# Designing a minibinder for a bacterial CBS domain protein

A glutamate stands out at this site, carrying a negative charge beside a largely nonpolar helical surface. It belongs to the target, a bacterial CBS domain-containing protein, here paired with an 82-residue minibinder. All structures and binding outcomes are computed predictions, not measurements.

Target sequence: MNVQSILSVKGTEVATITPETSLADAVAMLRDRGFGALVVSVDGASIDGIVSERDIVRAMAAHGASTLGHDVASCMSGNVLTCTVSDTIDHLMSMMTERRIRHLPVRDDNGNIAGMISIGDVVKFRLGELERENHQLHDYIQGNVQ

Starting binder: SAKETVKALFESAFKHFNYPFKDLLNILKHVLPKKSEKEKIEFLKRLEKIGEQYRKAELGEGGKTPEELLKEYSEEFDKFYN

Predicted structure:
Amino acid sequence: MNVQSILSVKGTEVATITPETSLADAVAMLRDRGFGALVVSVDGASIDGIVSERDIVRAMAAHGASTLGHDVASCMSGNVLTCTVSDTIDHLMSMMTERRIRHLPVRDDNGNIAGMISIGDVVKFRLGELERENHQLHDYIQGNVQ
Amino acid sequence: SAKETVKALFESAFKHFNYPFKDLLNILKHVLPKKSEKEKIEFLKRLEKIGEQYRKAELGEGGKTPEELLKEYSEEFDKFYN
């Protein structure tokens, strides 16, 4: 299974904000959308950064409530790791666990936003794969599946 | 408002229970300088306990629903922040 399989089930919706968006507004969007991270995009299509709840917590811990008046550009991660629709689930699990990444934007052939994958999405699909393999093995052993 | 933004941020943090305790304490030092450090630490410990119950409730364990625990969080935060 690959990233395309996940996107076909969860959809391709991605929440984006501009680098000039205030951190207070970013927090509101994270809560309202139920997301743990947002893609930062200058034009709604490019992947220019990612900002997470963890980044904002860290910034506020260092600088206090005045942080919330600063823009997302001051807090975002600009060296964004991405994936493509053809990447395998196993590759994503390995990369996300090794790099400790909770969210991974999906880019298309032009480098533009095509979706977002969370570690929860990857785990859910991998558990589903293992459950189906186990069920098929049980059916084979019992002579139910040819 | 600053209160509502901090509340939303702490709500997200407590759901994951993976944010460093030190960072949350430092946020409270910035936004509530008149509260004592002991009061802040005790508040964070109460939030951590609610967060543990929340994760159990999402797995179908415990006696409270996730919704009830989010309500407890909100009430605890509002009580302390003032």

Each trial mutates the parent sequence, meaning the best binder so far, and is compared with it.

## Trial 1

Q: How does S12A + D23N affect recognition of the target?

A: Predicted recognition suffers, so the parent sequence stays. Its Ser12 hydrogen-bonds to target Glu53, and its Asp23 rests against target Ala61. The variant cannot be placed reliably. Alanine lacks serine's hydroxyl, but either mutation could be responsible.

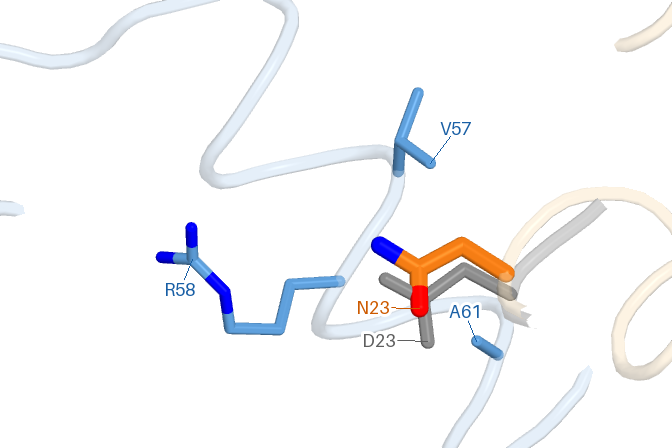
D23N overlaid on the parent's pose, with the old side chain gray, the new one orange, and target Val57, Arg58 and Ala61 blue. The close-ups each come from a single predicted structure, whose polar contacts are dashed; a bond that most other predictions lack is treated as absent in the text.

## Trial 2

Q: What is the binding outcome of L59A + E61L?

A: A predicted improvement, and both mutations are carried forward. Neither position keeps steady contact with the target, before or after. Binder Thr5 gains contact with target Ala24, but the contacts offer no direct explanation.

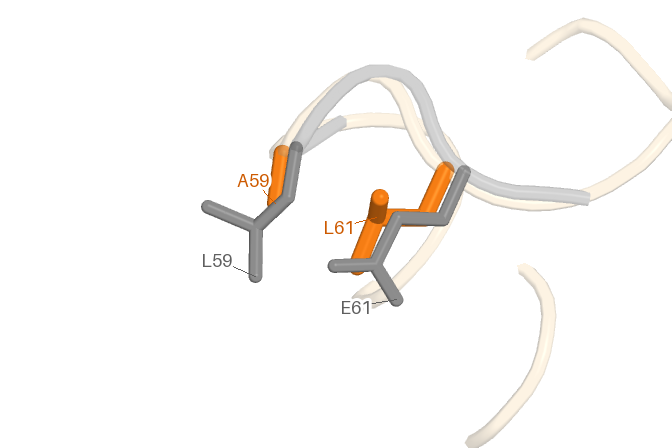
L59A + E61L, with the old binder overlaid on the new pose and no target residue close enough to draw.

## Trial 3

Q: Is the K15E variant a stronger or weaker binder than the parent sequence?

A: Much weaker, by prediction, so it is dropped. Binder Lys15 only grazes target Arg31. Glutamate might seem a natural partner for arginine, yet the variant has no dependable pose, and that light contact does not explain the loss.

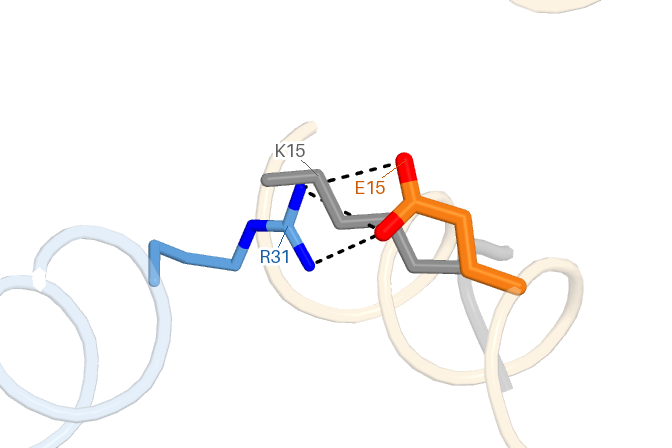
K15E with target Arg31.

## Trial 4

Q: Is N18Y harmful or helpful?

A: Harmful, the prediction suggests, and it is set aside. Binder Asn18 lies in a loop, brushing target Arg54 and Arg102. With tyrosine the binder's placement is uncertain, leaving the cause unclear.

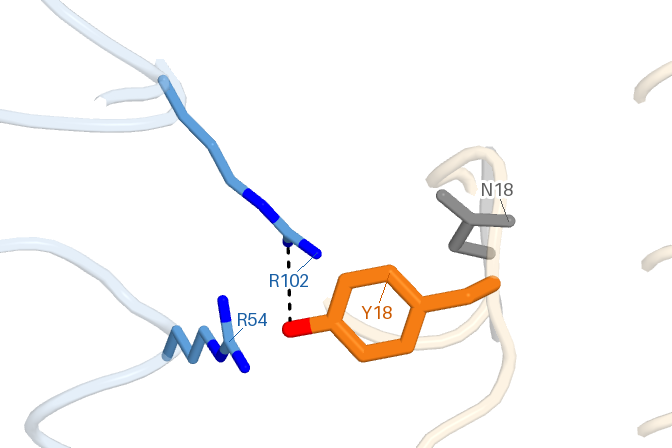
N18Y with target Arg54 and Arg102.

## Trial 5

Q: Is binding enhanced by A8V + E11R + K15Q + D23F?

A: No, predicted binding is greatly diminished, and the parent sequence stands. Binder Ala8, Glu11 and, faintly, Lys15 meet target Arg31, while binder Asp23 meets target Val57 and Ala61. No reliable pose emerges. E11R may repel the target's arginine, but its effect is not isolated.

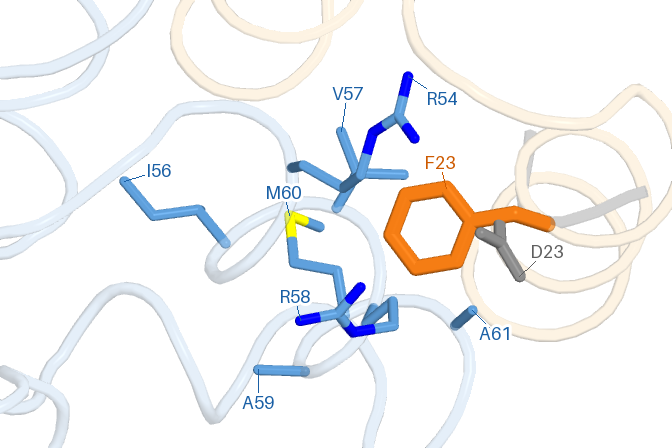
D23F overlaid on the parent's pose, with target residues including Val57, Met60 and Ala61.

## Trial 6

Q: Is it true that A8L leaves binding unaffected?

A: No, binding is expected to drop, so the mutation is discarded. Ala8, on the binder's first helix, sits against target Arg31. Leucine may be too bulky there, though the variant's pose is too uncertain to confirm it.

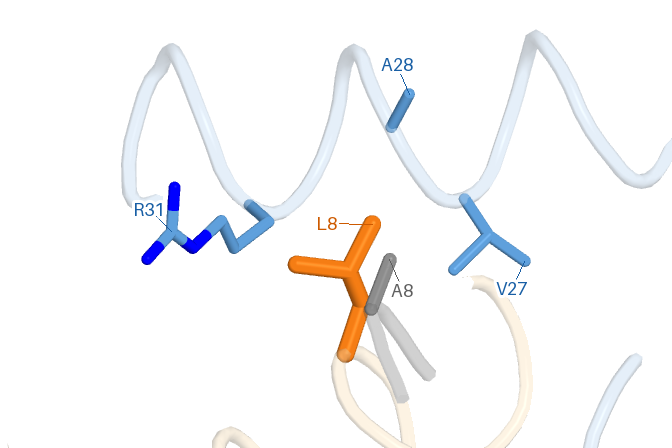
A8L with target Val27, Ala28 and Arg31.

## Trial 7

Q: What does T5N + S12V + H30N + K45L do to recognition?

A: Predicted recognition suffers badly, and nothing is kept. Binder Thr5 contacts target Ala24, Val27 and Leu68, and binder Ser12 skims target Leu30, Arg31 and Glu53. Binder His30 touches target Gly64 and hydrogen-bonds to the target's Ala61 backbone, while binder Lys45 has no steady partner on the target. The variant lacks a trustworthy pose, and no single mutation can be blamed.

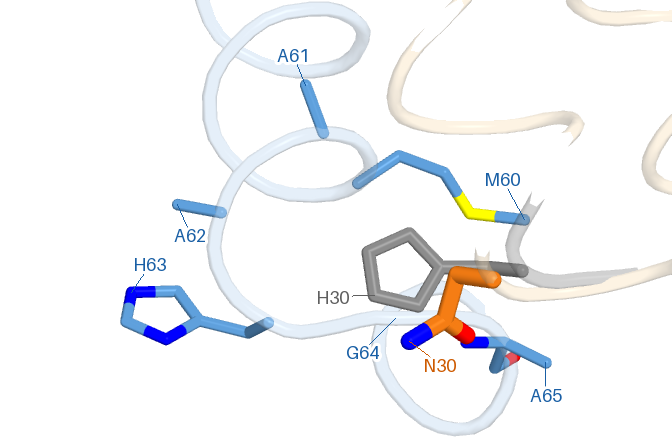
H30N with target residues Met60 through Ala65.

## Trial 8

Q: What is the binding outcome of A8K?

A: A large predicted reduction, so binder Ala8 stays beside target Arg31. As with leucine, no clear pose results. Both outcomes suggest limited room, and lysine may add charge repulsion.

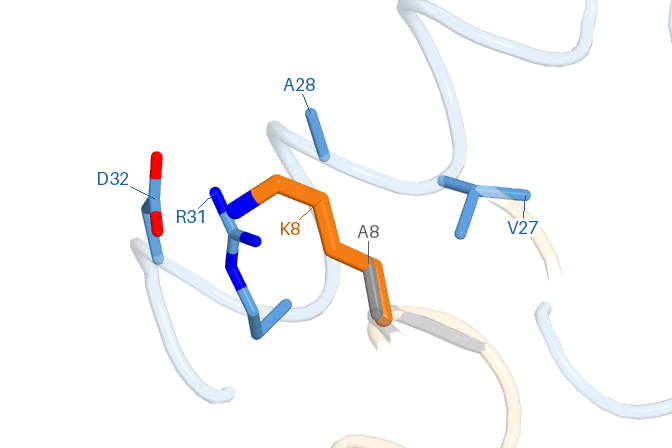
A8K overlaid on the parent's pose, with target Val27, Ala28, Arg31 and Asp32.

## Trial 9

Q: Is the S12V variant stronger or weaker than the parent sequence?

A: Much stronger, by prediction, and it becomes the parent sequence. Binder Ser12 makes only glancing contact with target Leu30, Arg31 and Glu53, whereas valine nestles against them. Its branched, nonpolar side chain probably fills space beside the leucine and the carbon stems of the charged residues. The accompanying mutations in trial 7 evidently mask this benefit.

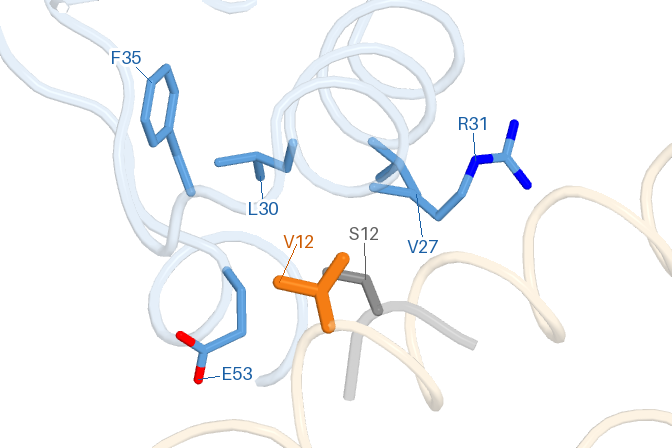
S12V with target Val27, Leu30, Arg31, Phe35 and Glu53.

## Trial 10

Q: Is A2V + N18Y harmful or helpful?

A: Neither, the prediction suggests, so the parent sequence stays. Binder Val2 reaches target Ala65, a contact alanine lacks. Binder Tyr18 loses asparagine's backbone hydrogen bond to target Arg54 and finds no lasting replacement. Gain and loss may cancel.

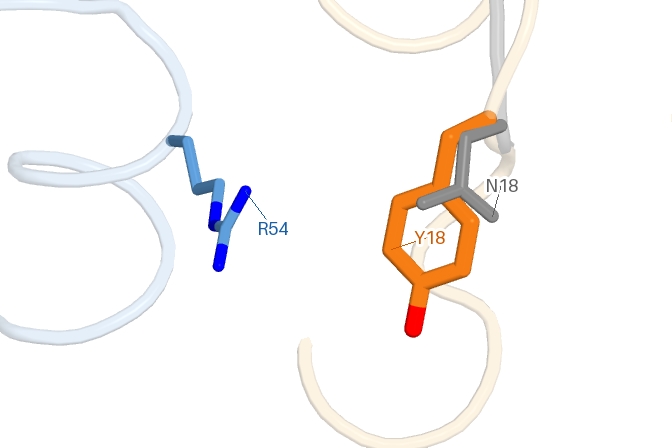
N18Y with target Arg54.

## Trial 11

Q: Is binding enhanced by T5K + F17Y + D23P + V31S?

A: No, modelled binding is sharply diminished, and the set is dropped. Binder Thr5 meets target Ala24, Val27 and Leu68, and binder Phe17 makes a backbone hydrogen bond to target Arg102. Binder Asp23 contacts target Val57 and Ala61, while binder Val31 brushes target Ala65. The variant's placement is unresolved. A charge in a nonpolar patch and a proline in a helix are both plausible causes.

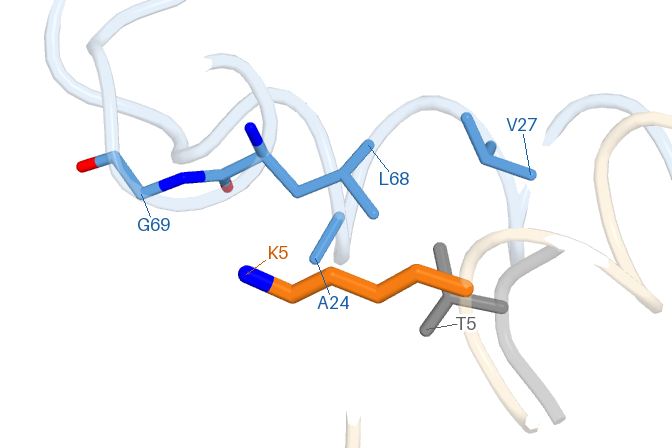
T5K overlaid on the parent's pose, with target Ala24, Val27, Leu68 and Gly69.

## Trial 12

Q: Is it true that F17G + N18Y leaves binding unaffected?

A: No, predicted binding drops, and the parent sequence remains. The binder loop loses its backbone hydrogen bonds to target Arg102 and Arg54, and its Gly17 makes no steady contact. Binder Tyr18 leans on target Arg54, and binder His16 gains a hydrogen bond to the target's Phe35 backbone, apparently without compensating.

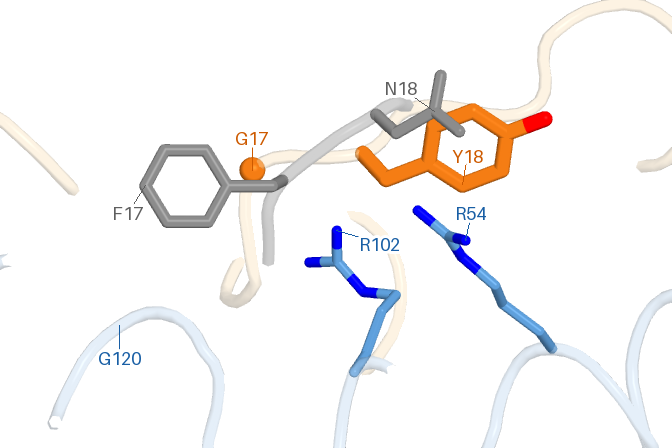
F17G + N18Y with target Arg54, Arg102 and Gly120.

## Trial 13

Q: How does L9M + N18E + D23V + H30N affect recognition?

A: Computed recognition suffers greatly, so none is kept. Binder Leu9 sits among target Val27, Ile56, Val57 and Met60, and binder Asp23 against target Val57 and Ala61. Binder Asn18 and His30 hydrogen-bond to target Arg54 and Ala61, respectively. Disturbing these together leaves no credible pose, and the effects cannot be separated.

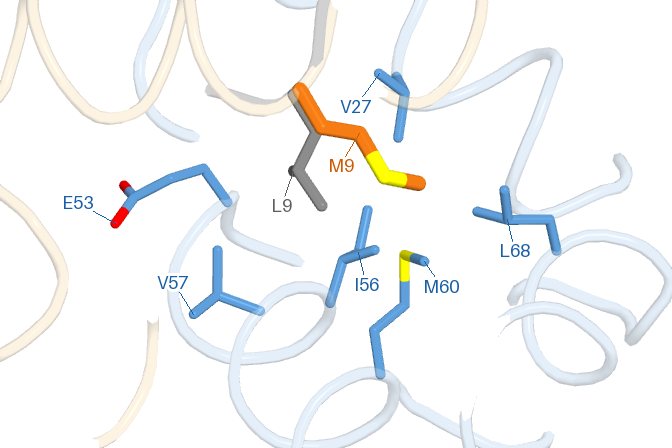
L9M overlaid on the parent's pose, with target residues including Val27, Ile56, Val57 and Met60.

## Trial 14

Q: What is the binding outcome of K34G?

A: No meaningful shift is predicted, and the mutation is not adopted. This binder loop position has no steady target contact as either lysine or glycine.

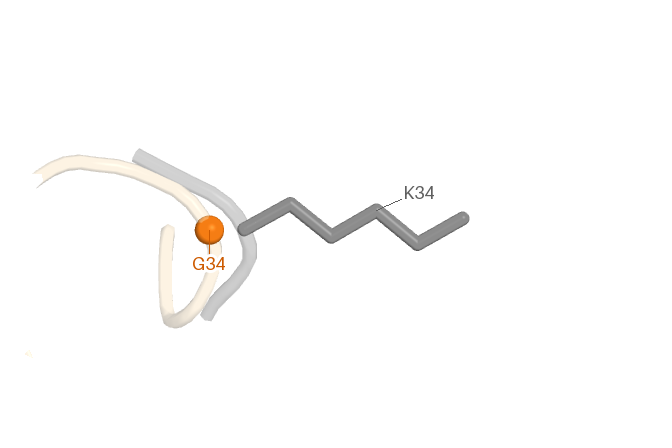
K34G, with no target residue close enough to draw.

## Trial 15

Q: Is the H16T + H30L variant stronger or weaker than the parent sequence?

A: Much weaker, as modelled, so both histidines stay. Binder His16 lightly touches target Gly36, Glu53 and Arg102, whereas threonine settles against that glutamate. Binder Leu30 still contacts target Ala61 and Gly64 but cannot make histidine's hydrogen bond to the target backbone. That loss may matter, although H16T could contribute.

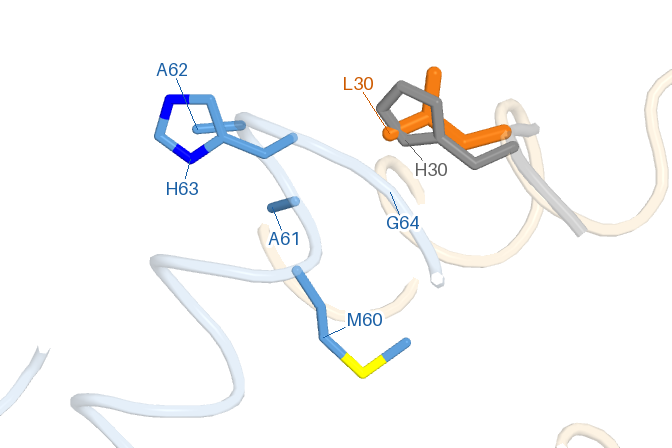
H30L with target residues Met60 through Gly64.

## Trial 16

Q: Is A2V + F17G + N18Y + P20E harmful or helpful?

A: Helpful, the prediction suggests, and all are carried forward. Binder Pro20, which lies against target Arg54 and Val57, becomes a glutamate that forms a salt bridge with that arginine. The loop's backbone hydrogen bonds to target Arg102 and Arg54 disappear, but binder Tyr18 now rests on target Arg102 and His103. Binder Val2 reaches target Ala65, and binder Leu9 trades target Met60 for Glu53. Given trials 10 and 12, the salt bridge plausibly tips the balance, but P20E is not tested alone.

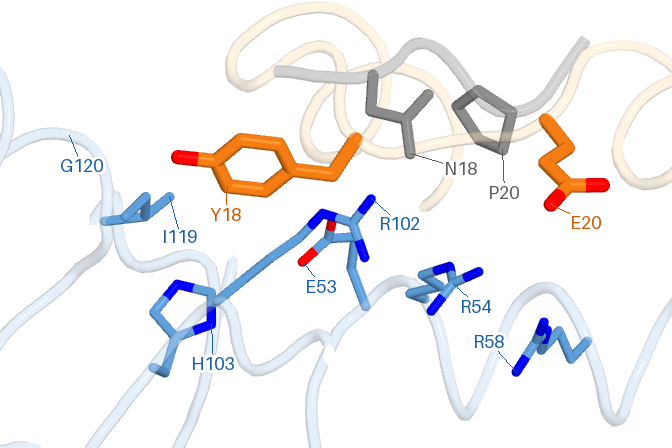
N18Y + P20E with target residues including Arg54, Arg102 and His103.

## Trial 17

Q: Is binding enhanced by K40M?

A: No, predicted binding is essentially unaltered, and the parent sequence stays. At this position in the binder's third helix, neither lysine nor methionine steadily engages the target.

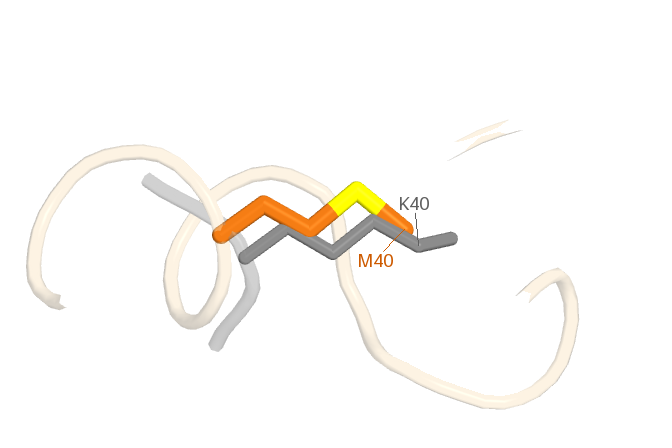
K40M, with no target residue close enough to draw.

## What the predictions favor

The best design comes from trial 16 and carries A2V + S12V + F17G + N18Y + P20E + L59A + E61L. It is predicted to bind far better than the start, with a confidently modelled interface.

Final binder: SVKETVKALFEVAFKHGYYEFKDLLNILKHVLPKKSEKEKIEFLKRLEKIGEQYRKAEAGLGGKTPEELLKEYSEEFDKFYN

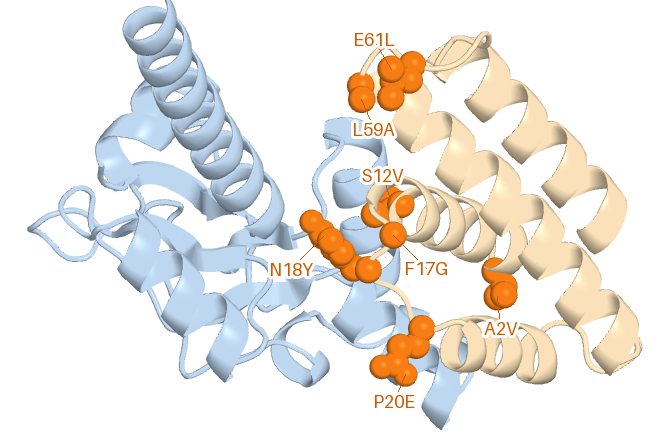
The final complex, with the target pale blue, the binder pale orange, and side chains that differ from the start as orange spheres.

On the binder's first helix, the predictions favor close, mostly nonpolar packing. Binder Thr5 and Leu9 cover the patch around target Val27, and the binder's small Ala8 fits beside target Arg31. Binder Val12, against target Leu30, Arg31 and Glu53, gives the clearest gain from a single mutation.

In the binder's loop, the favored combination puts acidic Glu20 by target Arg54 and aromatic Tyr18 by target Arg102 and His103, though that tyrosine alone is unfavorable in an earlier parent. On the second helix, binder Ile27 covers target Val57, Met60 and Ala61, while binder His30 supplies a hydrogen bond to the target backbone.

The predictions argue against bulky or positive side chains at binder position 8 and glutamate at position 15. Replacing binder Thr5, Leu9, His16, Asp23 or His30 also looks risky, although that evidence comes only from combined mutations.